# Fitting a nanobody to a helix on a predicted acetyltransferase

How can a binder grip a helix whose small alanines and glycines offer little to hold, and whose charged side chains are costly to strip of water? That is the problem at this site on a predicted acetyltransferase from *Ralstonia mannitolilytica*. All structures and binding outcomes here come from computation, and none is measured.

Target: MVLGAYDGAGIAGMVGFKAQTGARHAQKGFVGGYVAPRARGRGVGRALMDGIVAAATGRVEQLTLSVVRTNAAALALYAQCGFTAYGLEPRALKSAQGYADEVRMVRFLPV

Starting nanobody: EVQLVESGGGLVQAGGSLRLSCVASGIINDDIALAWYRQPPGNERDWVATISLGFTFYADSVKGRFTVSRDNAKNTLYLQMNSLEPEDTATYYCWDRTRNIWGQGTLVTVSS

Structure prediction before any mutation:
């Protein structure tokens, strides 16, 4: 499932979820997305999250996502959208600049 | 305390149009995310459309045929349904995602 947000300049952002594979995991959806730099600060990320939560309700029982620990703006957005941190993955990402930790977040959906 | 009441459902022939309304007993504004869902007879409730902060999102099955909109002055959410197909037969519900409140539903029956 993928949703796009559009403005007068074209695509402003996108979000998707994918139900996890395997019968014991199928109640869970993993969320990923992007907001174009030109569209940041205009509510696009929140609108996309509102859309994906609605689209996932009745299809999965929870949504999960990962966010770089130092990304304060994304952490604040996901908290406003009802996601709760439940874990930290140390050294989740590796680059030439070293490692980054990721925060694991979950939102349970109404049944 | 906020309640949602859907209306506008009925029997319509395939290819026809209907406009559903969902009236809220409390204030809605652009910060309140609102959605339409439908439950076909004997099936699970499916997402149809969402409106939030001036952006609209649609399920693939209704894209291009259905339009969600709202009139904040009237505390009302709308679903314009065009080119209706028998597969669109369902009870349609509105949902205030922000407050997690559901309406009671309005039945739409599309005959061939």
């Amino acid at each position: 499932m993928v949703l796009g947000a559009y403005d007068g300049a074209g695509i402003a952002g996108m979000v998707g979820f994918k139900a996890q594979t395997g019968a014991r995991h199928a109640q869970k959806g993993f969320v990923g997305g992007y907001v174009a730099p030109r569209a940041r600060g205009r509510g696009v990320g929140r609108a996309l999250m509102d859309g994906i939560v609605a689209a996932a309700t009745g299809r999965v029982e929870q949504l999960t996502l990962s966010v770089v620990r130092t990304n304060a703006a994304a952490l604040a957005l996901y908290a406003q959208c009802g996601f709760t941190a439940y874990g930290l993955e140390p050294r989740a990402l590796k680059s030439a600049q070293g490692y980054a930790d990721e925060v694991r977040m979950v939102r349970f959906l109404p049944v | 305390e906020v309640q949602l009441v859907e209306s506008g459902g009925g029997l319509v022939q395939a290819g026809g149009s209907l406009r559903l309304s969902c009236v809220a007993s409390g204030i809605i504004n652009d910060d309140i995310a609102l959605a339409w869902y439908r439950q076909p007879p004997g099936n699970e409730r499916d997402w149809v459309a969402t409106i939030s902060l001036g952006f609209t999102f649609y399920a693939d099955s209704v894209k291009g045929r259905f339009t969600v909109s709202r009139d904040n002055a009237k505390n009302t959410l709308y679903l314009q349904m065009n080119s209706l197909e028998p597969e669109d037969t369902a009870t349609y519900y509105c949902w205030d995602r922000t407050r997690n409140i559901w309406g009671q539903g309005t039945l739409v029956t599309v005959s061939s």

Numbering runs sequentially along each chain, without an antibody scheme. Mutations always belong to the nanobody, and each candidate is built on and compared with the parent sequence, the best design so far.

## Candidate 1

Is it true that S52K, L53V, F57N and R97I would leave binding unaffected?

Result: No, predicted binding drops sharply, and no reliable pose emerges. In the parent's CDR2, S52 hydrogen-bonds to target D50, while F57 covers target strand residues L3, G4 and A5 and helix residues A47, L48 and G51. Asparagine probably covers this nonpolar patch poorly, but four simultaneous mutations prevent assigning blame.

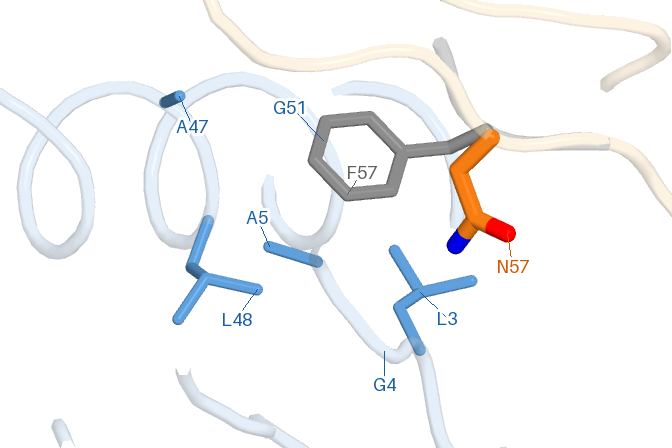
F57N, laid onto the parent's pose, by target L3, A5, A47 and L48, with the old side chain gray, the new orange and target residues blue. In every panel, a dashed line is a polar contact in that particular model; the text goes by what most predictions agree on, which may be fewer bonds.

## Candidate 2

Do S52Q and R97I push affinity up or down?

Result: Far down, by prediction, with the placement uncertain. The parent holds target D50 through both the S52 hydrogen bond and a salt bridge from R97 in CDR3. Glutamine may be too long to replace serine, and isoleucine offers no polar group.

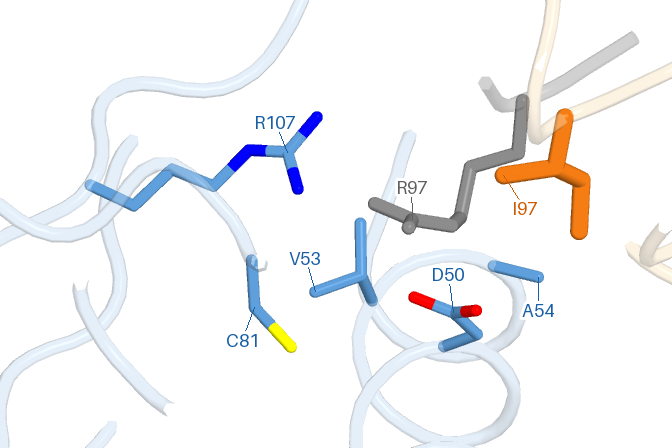
R97I near target D50, V53 and R107.

## Candidate 3

Does binding get worse or better with T50S and F55L?

Result: Much worse, most likely; the model cannot settle on a complex. Binder T50 rests against target G51 and A54, and binder F55 against target A5, V44 and A47. Both mutations shrink side chains, which may leave gaps over these small residues.

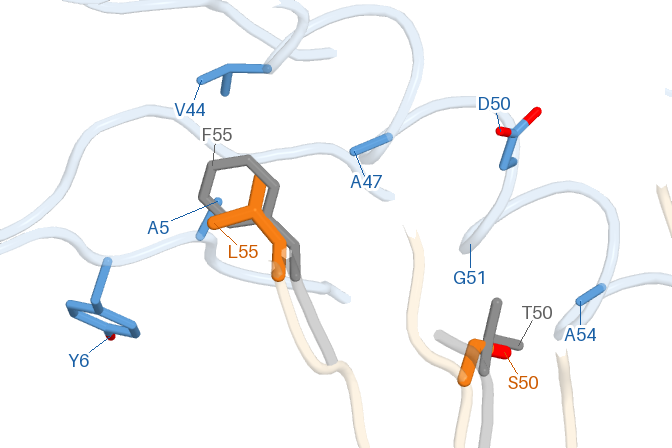
F55L and T50S with target A5, V44, A47, G51 and A54.

## Candidate 4

Would the A33I, S52A variant bind more weakly or more strongly than the parent sequence?

Result: Far more weakly, the prediction says, with no dependable pose. A33 in CDR1 and S52 both touch target D50. Isoleucine may crowd that carboxylate just as alanine removes its hydroxyl partner.

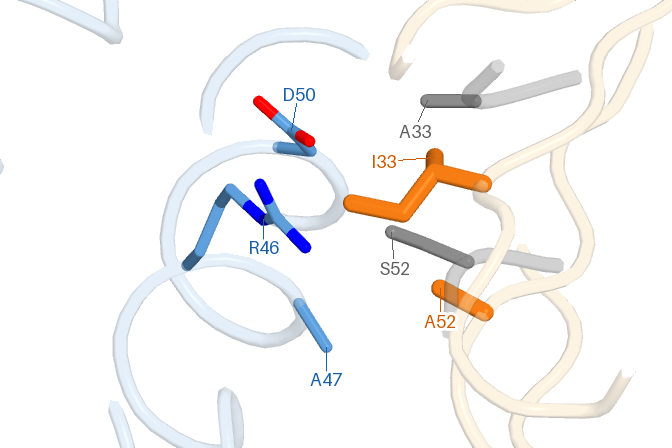
S52A and A33I around target R46, A47 and D50.

## Candidate 5

Is binding indifferent to L53V and F57T?

Result: No, predicted binding falls steeply and the docking becomes doubtful. Binder L53 lies along target G43, R46 and A47, and F57 spans helix and strand. Shorter, branched replacements probably lack the reach, and the loss comes even with S52 intact.

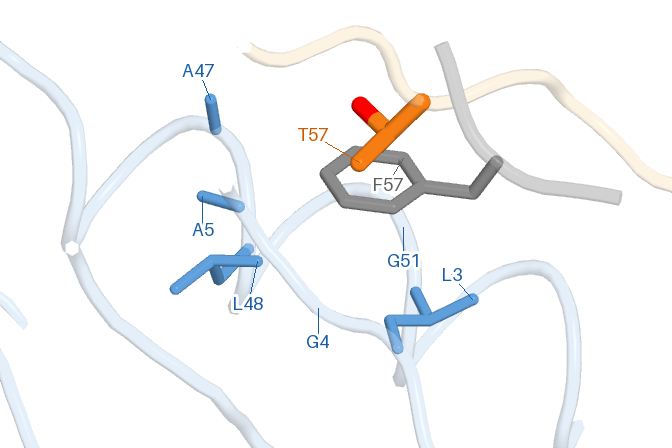
F57T facing target L3, A5, A47, L48 and G51.

## Candidate 6

Which way do A33P, G54R, R97K and T98N move affinity?

Result: Up, in the model, and all four enter the parent sequence. P33 keeps alanine's contact with target D50. K97 retains the salt bridge to target D50, but also the like charge near target R107. Binder R54 only grazes target R42, N98 makes no lasting contact, and L53 loses target A47. These contacts do not explain the gain, though proline may steady CDR1.

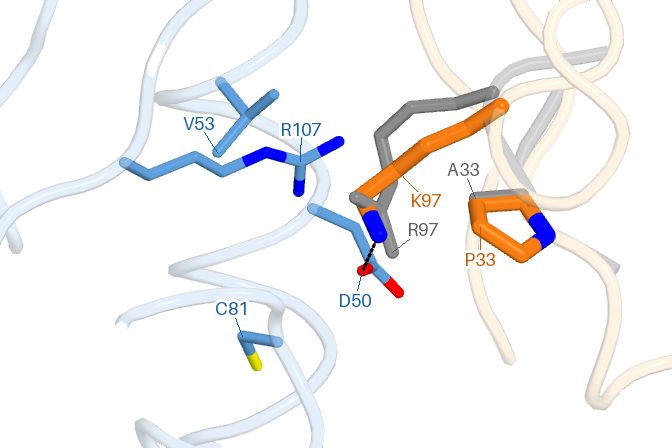
R97K and A33P with target D50, V53 and R107.

## Candidate 7

Do F55I and F57G make binding worse or better?

Result: Much worse is the prediction, with no trustworthy pose. Both CDR2 rings disappear from the patch around target A5 and A47. Isoleucine remains hydrophobic, but glycine has no side chain, so much of that surface probably goes uncovered.

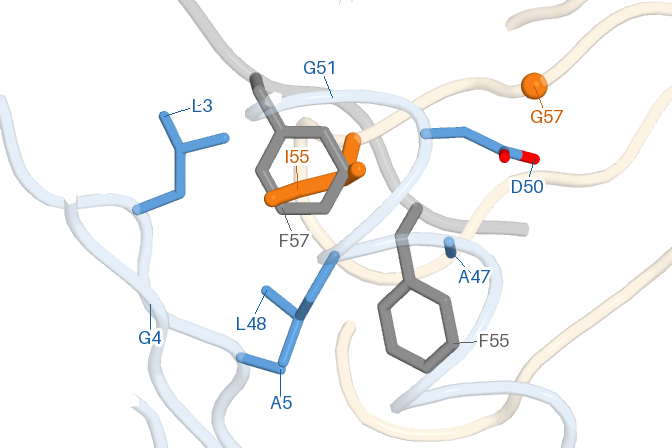
F55I and F57G over target L3, A5, A47 and L48.

## Candidate 8

Would S52D with L53M bind more weakly or more strongly?

Result: Far more weakly, as computed, and its position is unresolved. Aspartate replaces a hydrogen-bond donor beside target D50 with a second negative charge. Repulsion is plausible, although methionine could also disturb the contacts with target G43 and R46.

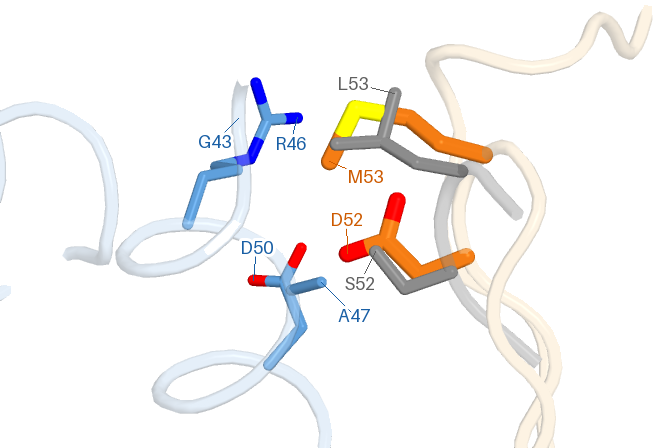
S52D and L53M beside target G43, R46 and D50.

## Candidate 9

Is it true that D31P, S52G, F55T and F57Y make no difference?

Result: No, a large loss is predicted, without a convincing complex. Binder D31 in CDR1 meets target R46 through a backbone hydrogen bond and a salt bridge. Proline cannot form the bridge, glycine removes the S52 hydroxyl, and both phenylalanines give way to more polar residues. Any of these could contribute.

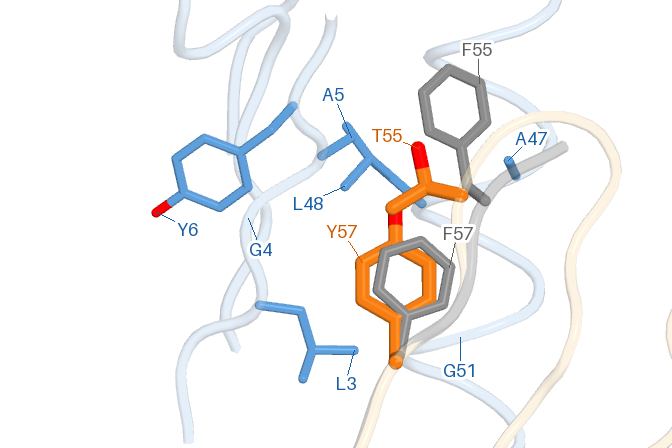
F57Y and F55T, laid onto the parent's pose, near target L3, A5 and A47.

## Candidate 10

Do D31N and K97Q send affinity up or down?

Result: Far up, by prediction, and both are carried forward. N31 keeps the backbone hydrogen bond to target R46 but gives up the salt bridge. Q97 trades its own salt bridge for a hydrogen bond to the target D50 backbone and still touches target V53. Binder W95 gains target P110, while Y37 loses its packing against target A54.

Neither salt bridge is therefore essential in the model. Removing the positive charge near target R107 may help, and neutral amides are cheaper to desolvate, but neither mutation is tested alone.

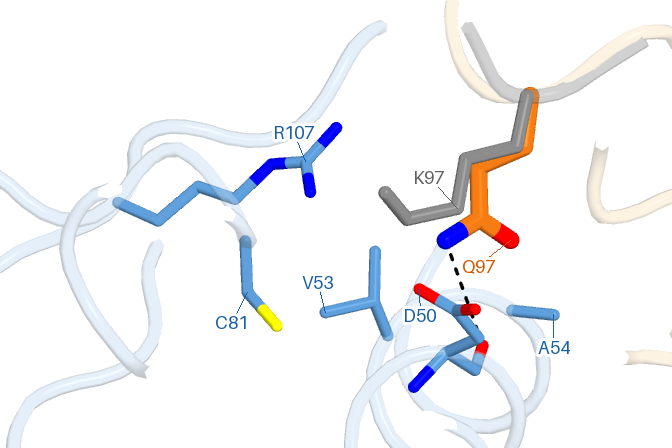
K97Q among target D50, V53 and R107.

## Candidate 11

Is binding worse or better with P33H and S52I?

Result: Much worse, most likely, with no clear modelled pose. Two compact residues beside target D50 become bulky, and the serine hydrogen bond is forfeited. As in candidate 4, crowding is a reasonable inference.

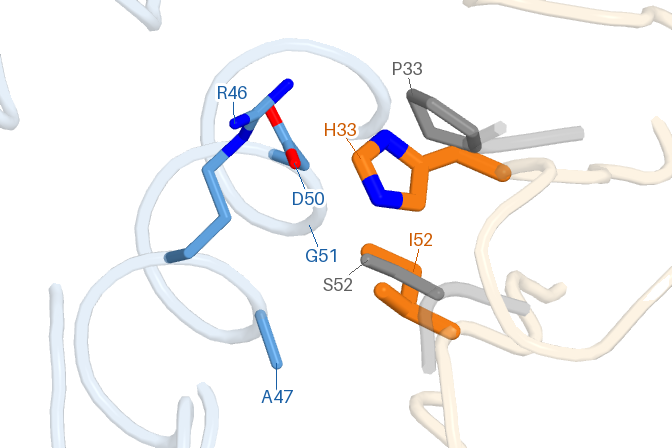
S52I and P33H next to target A47 and D50.

## Candidate 12

Would A35Y, S52Q, L53F and F57Y weaken or strengthen binding?

Result: They weaken predicted binding greatly and leave the placement in doubt. Binder A35 only brushes target A54, but the other three already lie against the helix. Enlarging all four may hold the nanobody away from it.

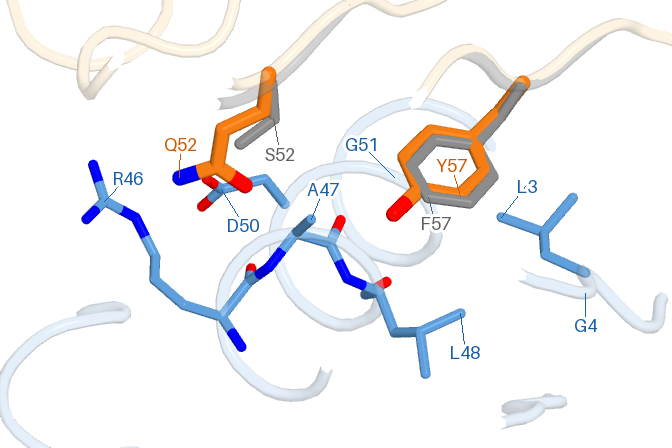
F57Y and S52Q, laid onto the parent's pose, near target L3, A47 and D50.

## Candidate 13

Would A35H, R54K, F57G and N98R leave binding as it is?

Result: No, computed binding drops heavily, and no credible pose remains. Binder A35, R54 and N98 make only glancing contacts, whereas F57 touches five target residues. Losing that ring is the leading suspect, though histidine's bulk could matter too.

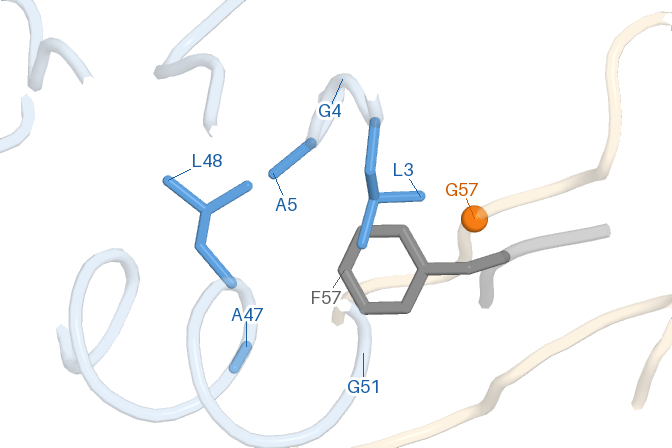
F57G opposite target L3, A5, A47, L48 and G51.

## Candidate 14

Do N31D, L53I, F55I and N98G raise or lower affinity?

Result: They lower predicted affinity, though a pose survives. I53 keeps target R46 but loses G43. I55 keeps target V44 and A47 but loses A5, as does F57. D31 retains the backbone hydrogen bond without regaining a salt bridge, and G98 drops a faint contact with target R46.

Thinner packing plausibly explains the decline. Since F55I keeps a pose here, F57G looks the more damaging mutation in candidate 7.

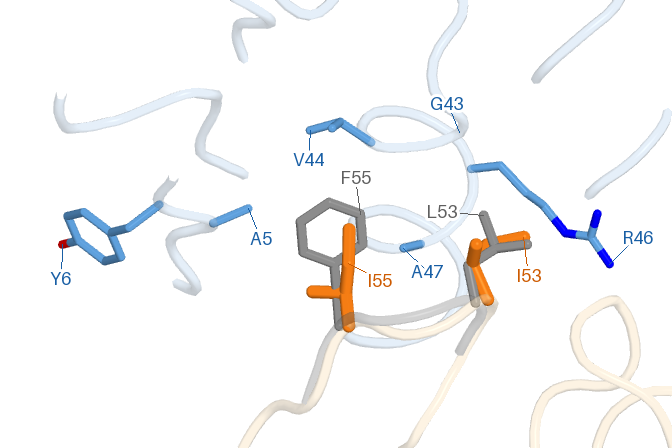
F55I and L53I along target A5, G43, V44 and R46.

## Candidate 15

Does binding worsen or improve with A35D and N100Y?

Result: Most likely neither; the predictions are about equal, so the parent sequence stays. D35 sits more firmly against target A54, Y100 in CDR3 keeps asparagine's contact with target P110, and Q97 gains a backbone hydrogen bond to target R107. Meanwhile F57 loses target A5 and W95 loses target A54. The gains and losses may cancel.

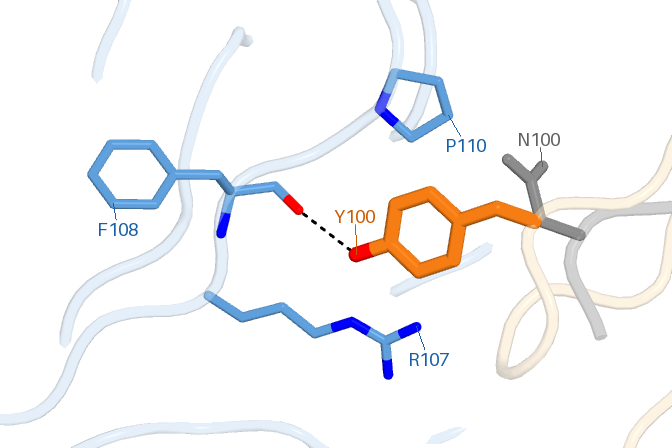
N100Y beside target R107, F108 and P110.

## Candidate 16

Would N31S, S52T, F55S and F57Q give a weaker or a stronger binder?

Result: A far weaker one is expected, with no secure pose. Threonine keeps a hydroxyl for target D50, but polar residues replace both rings over the nonpolar patch, which could alone account for the loss.

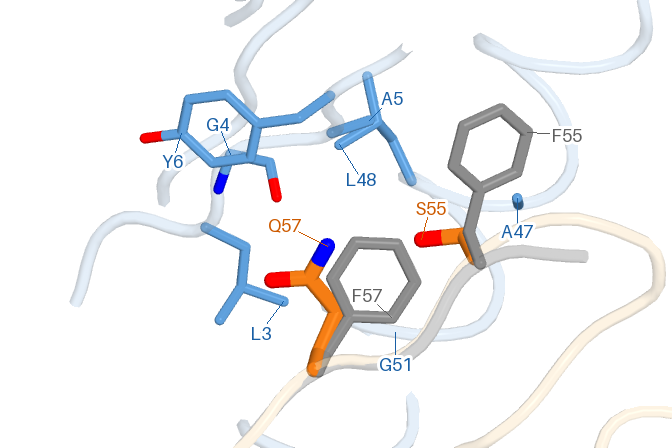
F57Q and F55S, laid onto the parent's pose, near target L3, A5 and A47.

## Candidate 17

Is it true that I32D, P33N, L53E and Q97Y leave affinity unchanged?

Result: No, predicted affinity plunges and the complex is poorly defined, even with S52 and both phenylalanines present. Tyrosine removes the amide that bonds to the target D50 backbone, and glutamate puts charge where leucine packs. Binder I32 has no steady target contact, so aspartate might instead unsettle CDR1.

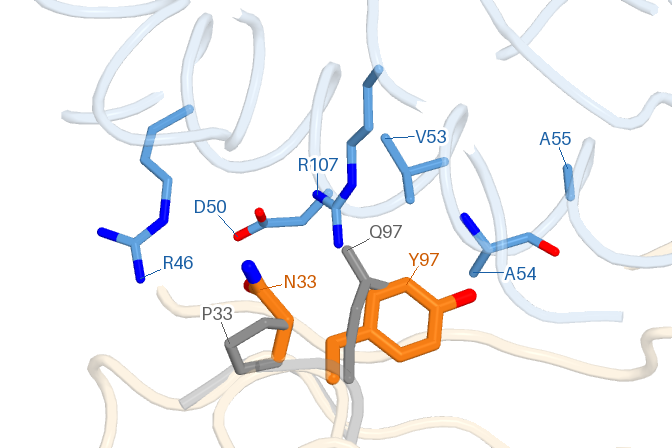
Q97Y and P33N, laid onto the parent's pose, around target D50, V53 and R107.

## Candidate 18

Do P33Y, S52V, F57I and Q97E take affinity up or down?

Result: Far down, in the model, with no reliable docking. Target D50 now faces added bulk, a missing hydroxyl and a like charge, while isoleucine probably covers less than the F57 ring.

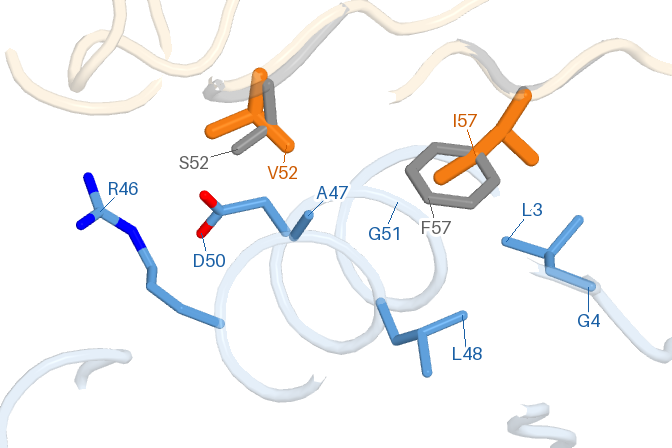
F57I and S52V, laid onto the parent's pose, by target L3, A47, L48 and D50.

## What the target wants

The best design is candidate 10, carrying D31N, A33P, G54R, R97Q and T98N relative to the start. It is predicted to bind far better, with a confidently modelled interface.

Final nanobody: EVQLVESGGGLVQAGGSLRLSCVASGIINDNIPLAWYRQPPGNERDWVATISLRFTFYADSVKGRFTVSRDNAKNTLYLQMNSLEPEDTATYYCWDQNRNIWGQGTLVTVSS

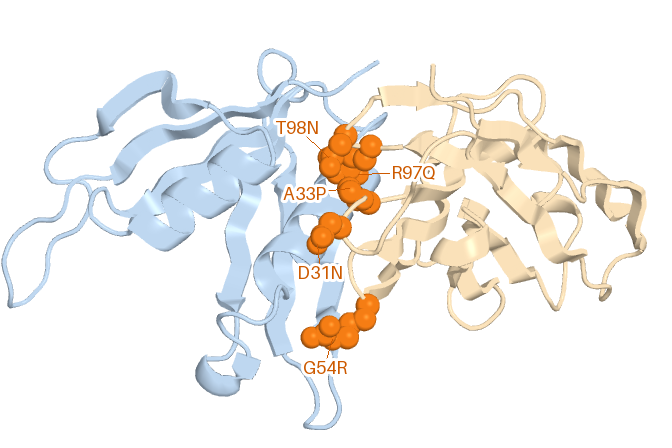
The final complex, with the target pale blue, the nanobody pale orange and side chains that differ from the start as orange spheres.

The predictions favor broad hydrophobic cover from binder F55 and F57 where the target's helix meets its strand, with L53 along target G43 and R46. Binder W47, T50 and W95 surround target A54, whose backbone hydrogen-bonds to Y37; of these four, only T50 is ever varied.

Around target D50, they favor a compact residue at binder position 33, serine's small hydroxyl at 52 and a neutral amide at 97, paired with asparagine at 31 by target R46. Positions 35 and 100 appear more tolerant, at least of D35 with Y100.

They disfavor shrinking the CDR2 hydrophobic residues or making them polar, and placing bulk or negative charge beside target D50. Every candidate that replaces S52 or F57 fares far worse in the model, though always in company with other mutations.